Side-chain swaps in a nanobody against a Trm112 family protein

The site on this Trm112 family protein from Wenzhouxiangella sp. XN201 mixes leucines, valines and prolines with charged residues, across both loops and strands. A binder has to cover nonpolar surface while accommodating the charges beside it. All structures and binding outcomes here come from computation, and none is measured.

Target: MPDPLLDILVCPVSHEPLRPLEKRRLKALNQRIDSGDVQYVDHSDVTETARDALITRDDKVIYLVFDGIPVLLPDRGIGTTQFTDPL

Starting nanobody: QVQLVESGGGSVQAGGSLRLSCAASGSDDEFLLQAWFRQAPGKGREGVAVIFFKPYYADAVKGRFTISQDNAKNTLYLQMNSLKPEDTAMYYCAAVLEVSRPGSIFDPDLYDYWGQGTQVTVSS

Structure prediction before any mutation:
Amino acid sequence: MPDPLLDILVCPVSHEPLRPLEKRRLKALNQRIDSGDVQYVDHSDVTETARDALITRDDKVIYLVFDGIPVLLPDRGIGTTQFTDPL
Amino acid sequence: QVQLVESGGGSVQAGGSLRLSCAASGSDDEFLLQAWFRQAPGKGREGVAVIFFKPYYADAVKGRFTISQDNAKNTLYLQMNSLKPEDTAMYYCAAVLEVSRPGSIFDPDLYDYWGQGTQVTVSS
């Protein structure tokens, strides 16, 4: 009965553990997404806000969750180093 | 320190219902996974239901059991309807803040925190 998406719970690039992005930081991230100020690691713009997100234990990469499904793809990470004011 | 405490177990006739509760304390951080597992005598622990942003269920309980949570009370629930004798087991609440390796969300080895269990007995 395994769902392939449910068998991957670590960062797809670094294999760092993932944990929920706390709600205060997610709100800050969504505000920056609404302002057009957030890019994925492939330099494309992030255009949708999310109700949930995951972050690596080392705070370096965020992955958004849409409709309860984490988007755990290498090109869809959001690097936290892009933020001069940390989240 | 994280503590999980189950309640709501008991004996019920087949076709009946029970609602299990799992009160969580000692963590300021949101759990990555929260789950119910069960263990029948002489068998291993098996996953029953998991919340990973949305609910997921083992095939044996789909349509009969509902997992939910109340974040204001830090409480995880399992509503169990249409109970069958094969549902008889010790039911455990489990949770984890993060996992260090890929694995199934129904794999008990991914979970760091466990309650003491609450017995559910379903008679014919």

Numbering is sequential along each chain, not by an antibody scheme. Initially, the binder's CDR1 rests on target Pro20. In CDR2, Phe53 lies against target Asp52, Leu54, Val65, Gly68 and Pro70. CDR3 follows the target's N-terminal segment, and binder Glu98 forms a salt bridge with target Arg57. Every swap is in the binder, and each step is built on and compared with the running best.

Step 1. V99W with S100I is predicted to bind far more weakly. Binder position 99 trades packing against target Leu9 for a backbone hydrogen bond to it, and Ile100 settles on target Pro17. However, binder Tyr56 and Ile105 leave target Leu6, and Gly103 loses its backbone bond to target Asp7. The bulkier pair may displace its neighbours. Neither swap is kept.

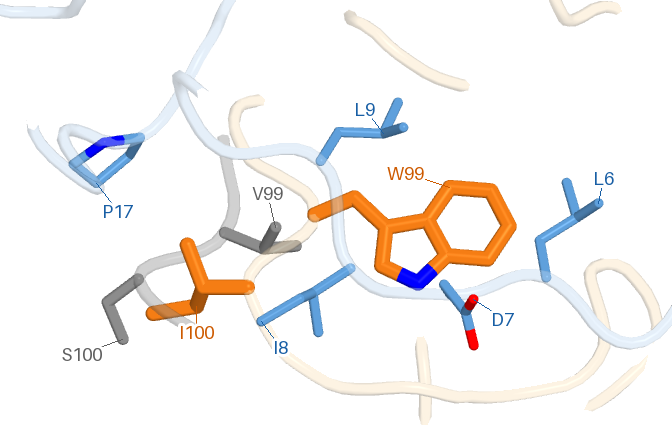
V99W and S100I near target Leu9 and Pro17, with old side chains gray, new ones orange and target residues blue. Here and below, any dashes link polar atoms that lie close in one sampled model; the text follows the consensus of the predictions, so the two can differ.

Step 2. F53L, Y57F and S104L give a large predicted loss. Binder Leu53 keeps target Val65, Gly68 and Pro70 but misses Asp52 and Leu54, which the ring reached. The nanobody shifts, and new contacts, including its Leu104 against target Asp3 and Leu5, apparently do not compensate.

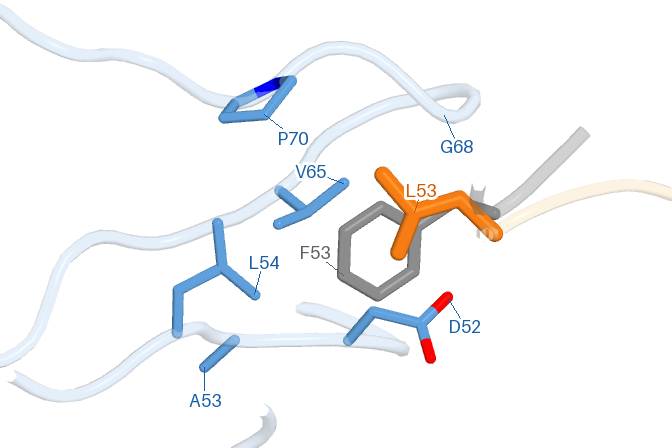
F53L among target Asp52, Leu54, Val65 and Pro70.

Step 3. F31R, Y56F and Y57P are expected to hurt badly. No reliable binding geometry emerges, so contacts cannot explain the result. Binder Tyr56, which lay against target Leu6, loses its hydroxyl, and a proline next door could distort the backbone. The starting design remains the running best.

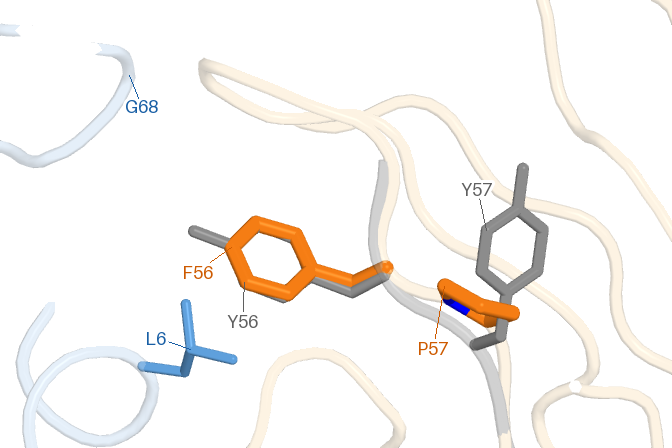
Y56F and Y57P overlaid on the earlier pose, near target Leu6 and Gly68.

Step 4. P102S with I105M is predicted to bind more tightly. Binder position 102 moves from target Val10 to Leu9. Met105 gives up isoleucine's contact with target Leu9, stays against Leu6 and adds a backbone hydrogen bond to it. Removing a rigid proline and a β-branched side chain may let CDR3 align better with the target's main chain. Both swaps enter the running best.

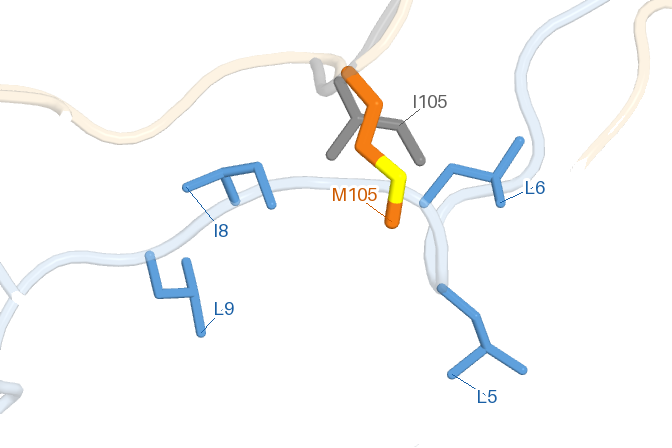
I105M beside target Leu6, Ile8 and Leu9.

Step 5. With F31Y, L32E and F53W, the design is expected to be a much weaker binder. Its placement is uncertain. Glutamate puts a charge where binder Leu32 covered target Pro20, and tryptophan may overfill the space around binder Phe53, but neither effect is isolated.

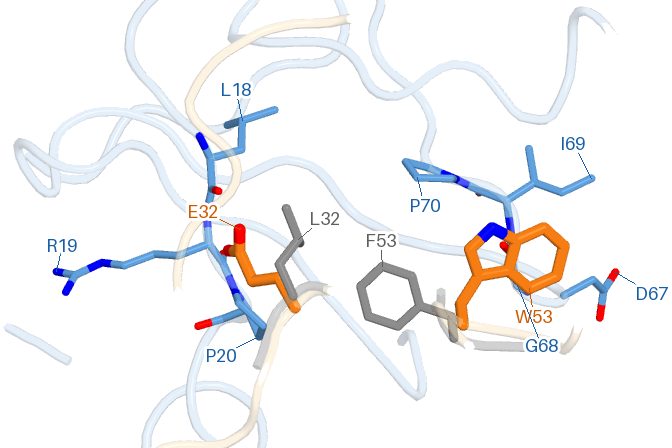
F53W and L32E overlaid on the earlier pose, near target Pro20, Gly68 and Pro70.

Step 6. E30D, D59E and E98Q are predicted to be harmful. Binder Asp30 still meets target Pro20, and Glu59 only grazes target Met1. Gln98 retains target Pro17 but loses the packing against Arg19 and the salt bridge to Arg57. A neutral amide cannot replace that charge pairing, which is the likeliest cause.

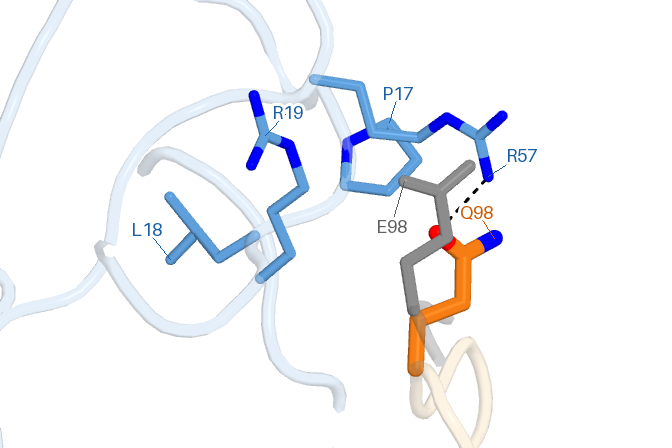
E98Q with target Pro17, Arg19 and Arg57.

Step 7. D59E, G103L and F106W leave predicted binding about unchanged. The nanobody repositions: its residue 103 switches backbone partner from target Ile8 to Leu6, and its residue 106 moves from target Leu6 to Asp3. Binder Glu30 gains target Glu22 and Lys23, while Phe52 loses target Pro70. These changes seem to cancel, and the swaps are not kept.

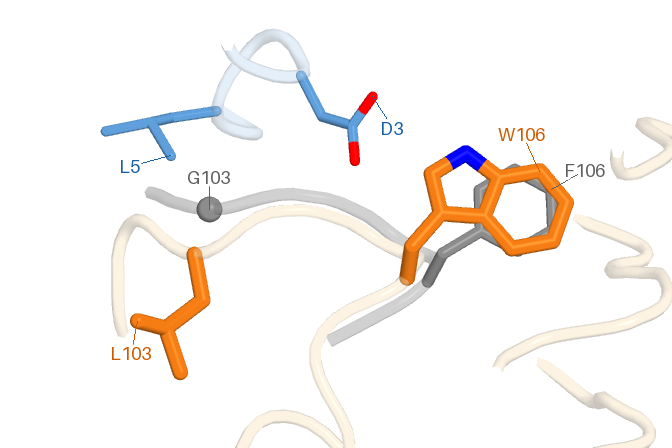
G103L and F106W near target Asp3 and Leu5, with the old binder overlaid on the new pose.

Step 8. V99E with G103K brings a large predicted loss, with no dependable model of the complex. Binder Val99 sat at the edge of target Ile8, Val10 and Pro17, where a carboxylate might shed water without finding a partner. Binder Lys103 may also contribute.

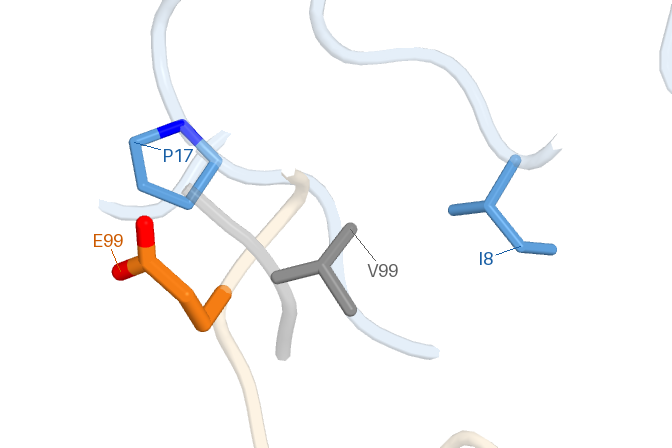
V99E overlaid on the earlier pose, near target Ile8 and Pro17.

Step 9. L32I, V99I and G103S are expected to help. Binder Ile32 extends leucine's contact with target Pro20 to Arg19 and Leu54. Where valine only brushed the surface, binder Ile99 presses against target Ile8 and makes a backbone hydrogen bond with Leu18. Binder Ser103 preserves glycine's backbone bond to target Ile8. The isoleucines plausibly improve the nonpolar fit with little extra bulk. All three swaps carry forward.

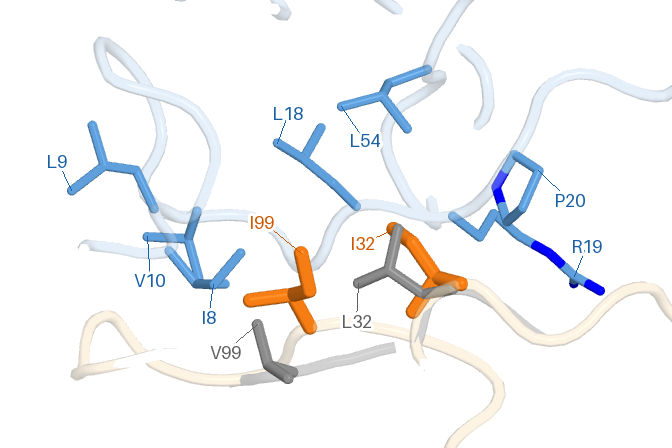
L32I and V99I with target Ile8, Leu18, Pro20 and Leu54.

Step 10. L33F, I99F and M105H are predicted to be very harmful, and the variant cannot be placed with confidence. All three original side chains lay on or near target Ile8. Rings may crowd that spot and disturb the binder's backbone bonds to target Leu6 and Leu18.

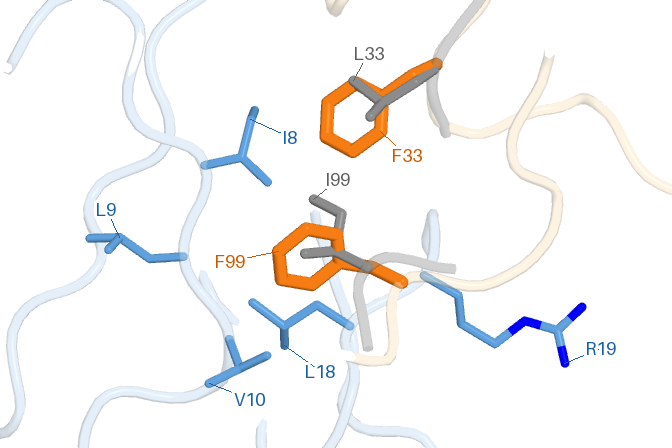
I99F and L33F overlaid on the earlier pose, near target Ile8 and Leu18.

Step 11. D29E, S100A and S104N yield a predicted gain. Binder Ala100 rests against target Pro17, which serine only skimmed, so a methyl group may suit that nonpolar ring better. Binder Glu29 newly approaches target Arg19, perhaps adding some charge attraction, while Asn104 stays peripheral. These modest changes explain the result only partly. The trio joins the running best.

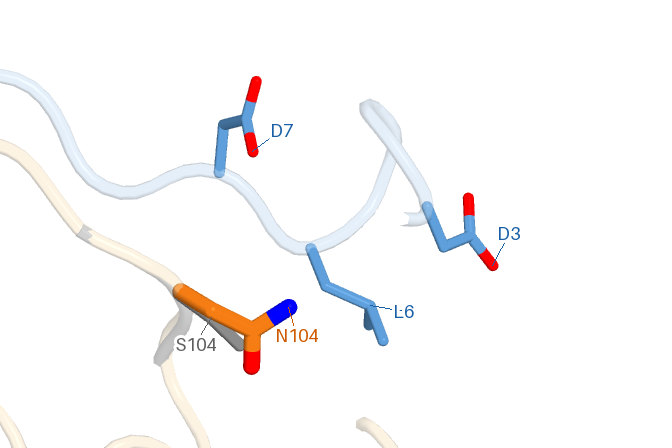
S104N near target Asp3, Leu6 and Asp7.

Step 12. The variant with L33K, Y56W and S102D is predicted to bind far more weakly. Its geometry is unresolved. Binder Ser102 touched target Leu9 and hydrogen-bonded to the backbone of Val10, a setting that may not accept a charge. A lysine near target Ile8 or a larger ring at target Leu6 could equally be responsible.

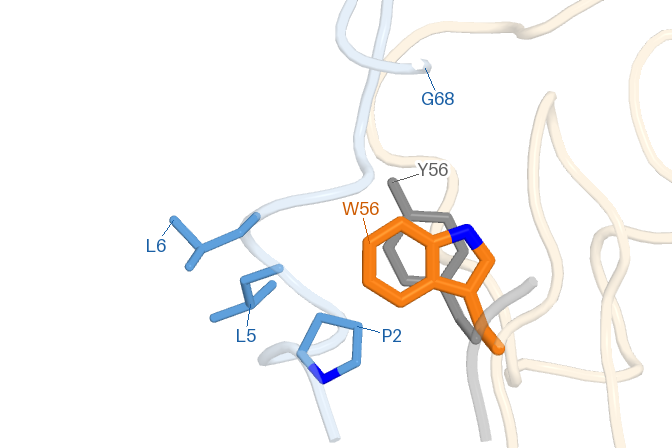
Y56W near target Pro2, Leu5 and Leu6.

Step 13. I99W with S103T is expected to hurt severely, and no trustworthy pose results. Both binder positions supplied backbone hydrogen bonds, to target Leu18 and Ile8 respectively, which extra bulk could obstruct. Steps 1 and 10 also suggest that position 99 lacks room for a ring, though other swaps accompany it each time.

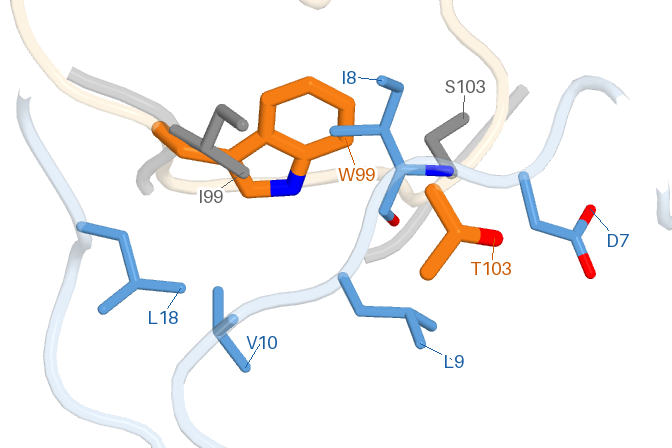
I99W and S103T overlaid on the earlier pose, near target Ile8 and Leu18.

Step 14. F53L, S103G and N104R produce a large predicted loss. Binder Leu53 again falls short of target Leu54, and the backbone bond from position 103 moves from target Ile8 to Leu6. Binder Arg104 now lies against target Asp3 and bonds to its backbone, seemingly too little to offset the other changes.

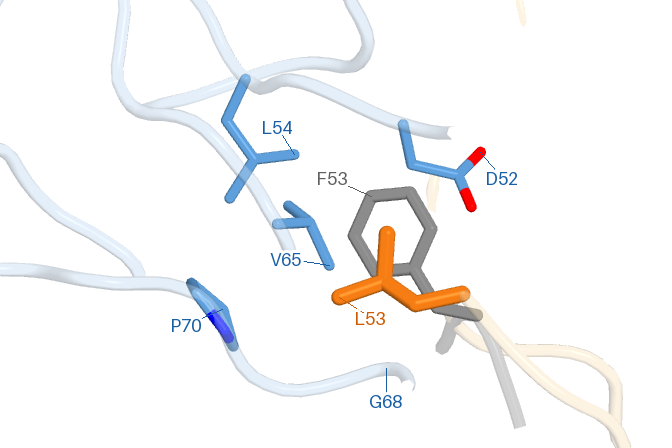
F53L with target Leu54, Val65, Gly68 and Pro70.

Step 15. Carrying F53L, N104K and M105I, the nanobody is expected to be a far weaker binder. Its new contacts cannot be read reliably. Losing the Phe53 ring is a recurring suspect, and the binder also gives up the methionine that covered target Leu6 and Ile8.

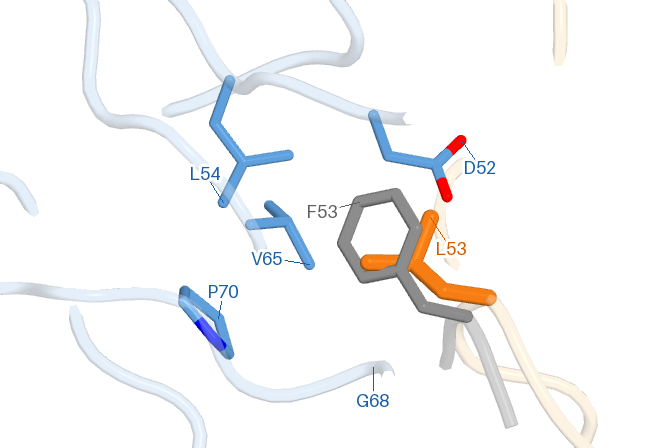
F53L beside target Asp52, Leu54 and Val65.

Step 16. E30R, E98Q and N104L are predicted to be strongly harmful. Binder Arg30 keeps target Pro20 and adds a salt bridge to Asp52. Binder Leu104 closes on target Leu6 and Asp7, while Tyr56 slides from target Leu6 to Leu5. As in step 6, binder Gln98 forfeits the bridge to target Arg57, and an ion pair elsewhere appears to be no substitute.

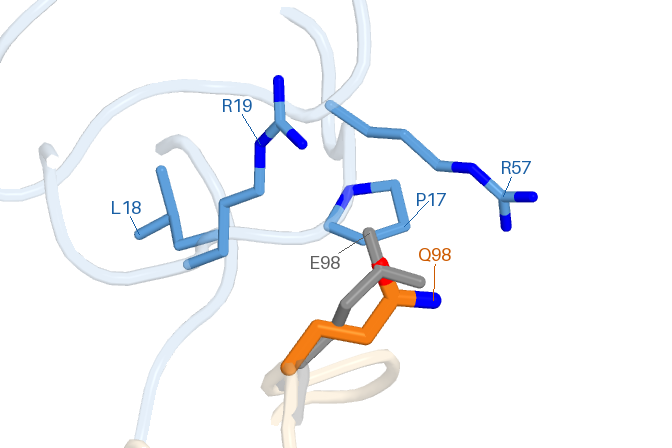
E98Q near target Pro17 and Arg57.

Step 17. K54L with E98I is predicted to bind more weakly. Binder Leu54 firms up a marginal contact with target Gly68. Binder Ile98 spreads across target Pro17, Leu18, Arg19 and Arg57 but cannot form glutamate's salt bridge. The added packing seems worth less than the charge pair, and both swaps are dropped.

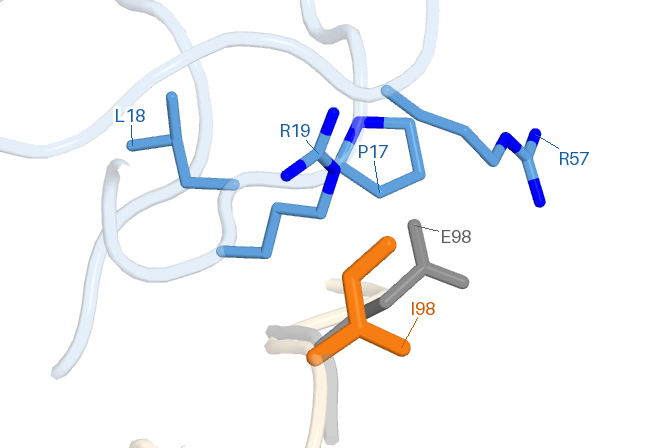
E98I with target Pro17, Leu18, Arg19 and Arg57.

The overall best is the design from step 11, predicted to bind far more tightly than the start, with a confidently modelled interface. It carries D29E, L32I, V99I, S100A, P102S, G103S, S104N and I105M.

Final nanobody: QVQLVESGGGSVQAGGSLRLSCAASGSDEEFILQAWFRQAPGKGREGVAVIFFKPYYADAVKGRFTISQDNAKNTLYLQMNSLKPEDTAMYYCAAVLEIARSSNMFDPDLYDYWGQGTQVTVSS

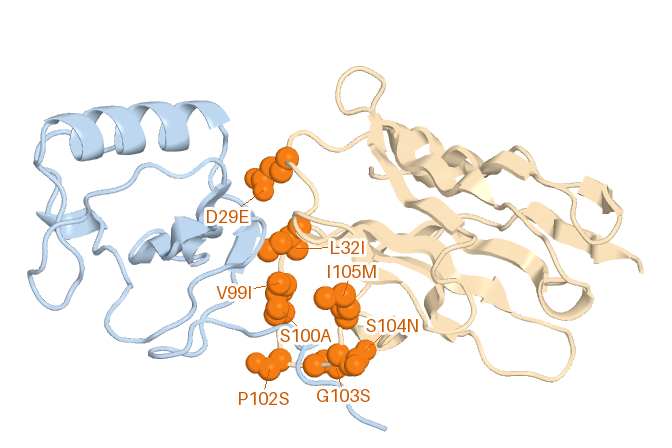
The final complex, with the target pale blue, the binder pale orange and side chains that differ from the start as orange spheres.

For this target, the predictions favor a CDR3 that hydrogen-bonds to the main chain while covering nonpolar side chains. Binder Ile99, Ser102, Ser103 and Met105 bond to the backbone of target Leu18, Val10, Ile8 and Leu6, respectively. The preferred binder pattern is a medium aliphatic residue at 99, small residues at 100, 102 and 103, and a flexible hydrophobic one at 105. Around it, the predictions favor isoleucine at 32 over target Pro20, phenylalanine at 53 spanning target Leu54 and Pro70, and glutamate at 98 paired with target Arg57.

Because the swaps come in groups, these single-position preferences are inferences. The predictions argue against resizing binder Phe53, neutralizing Glu98, putting a ring at 99, or placing charges against the target's nonpolar patches.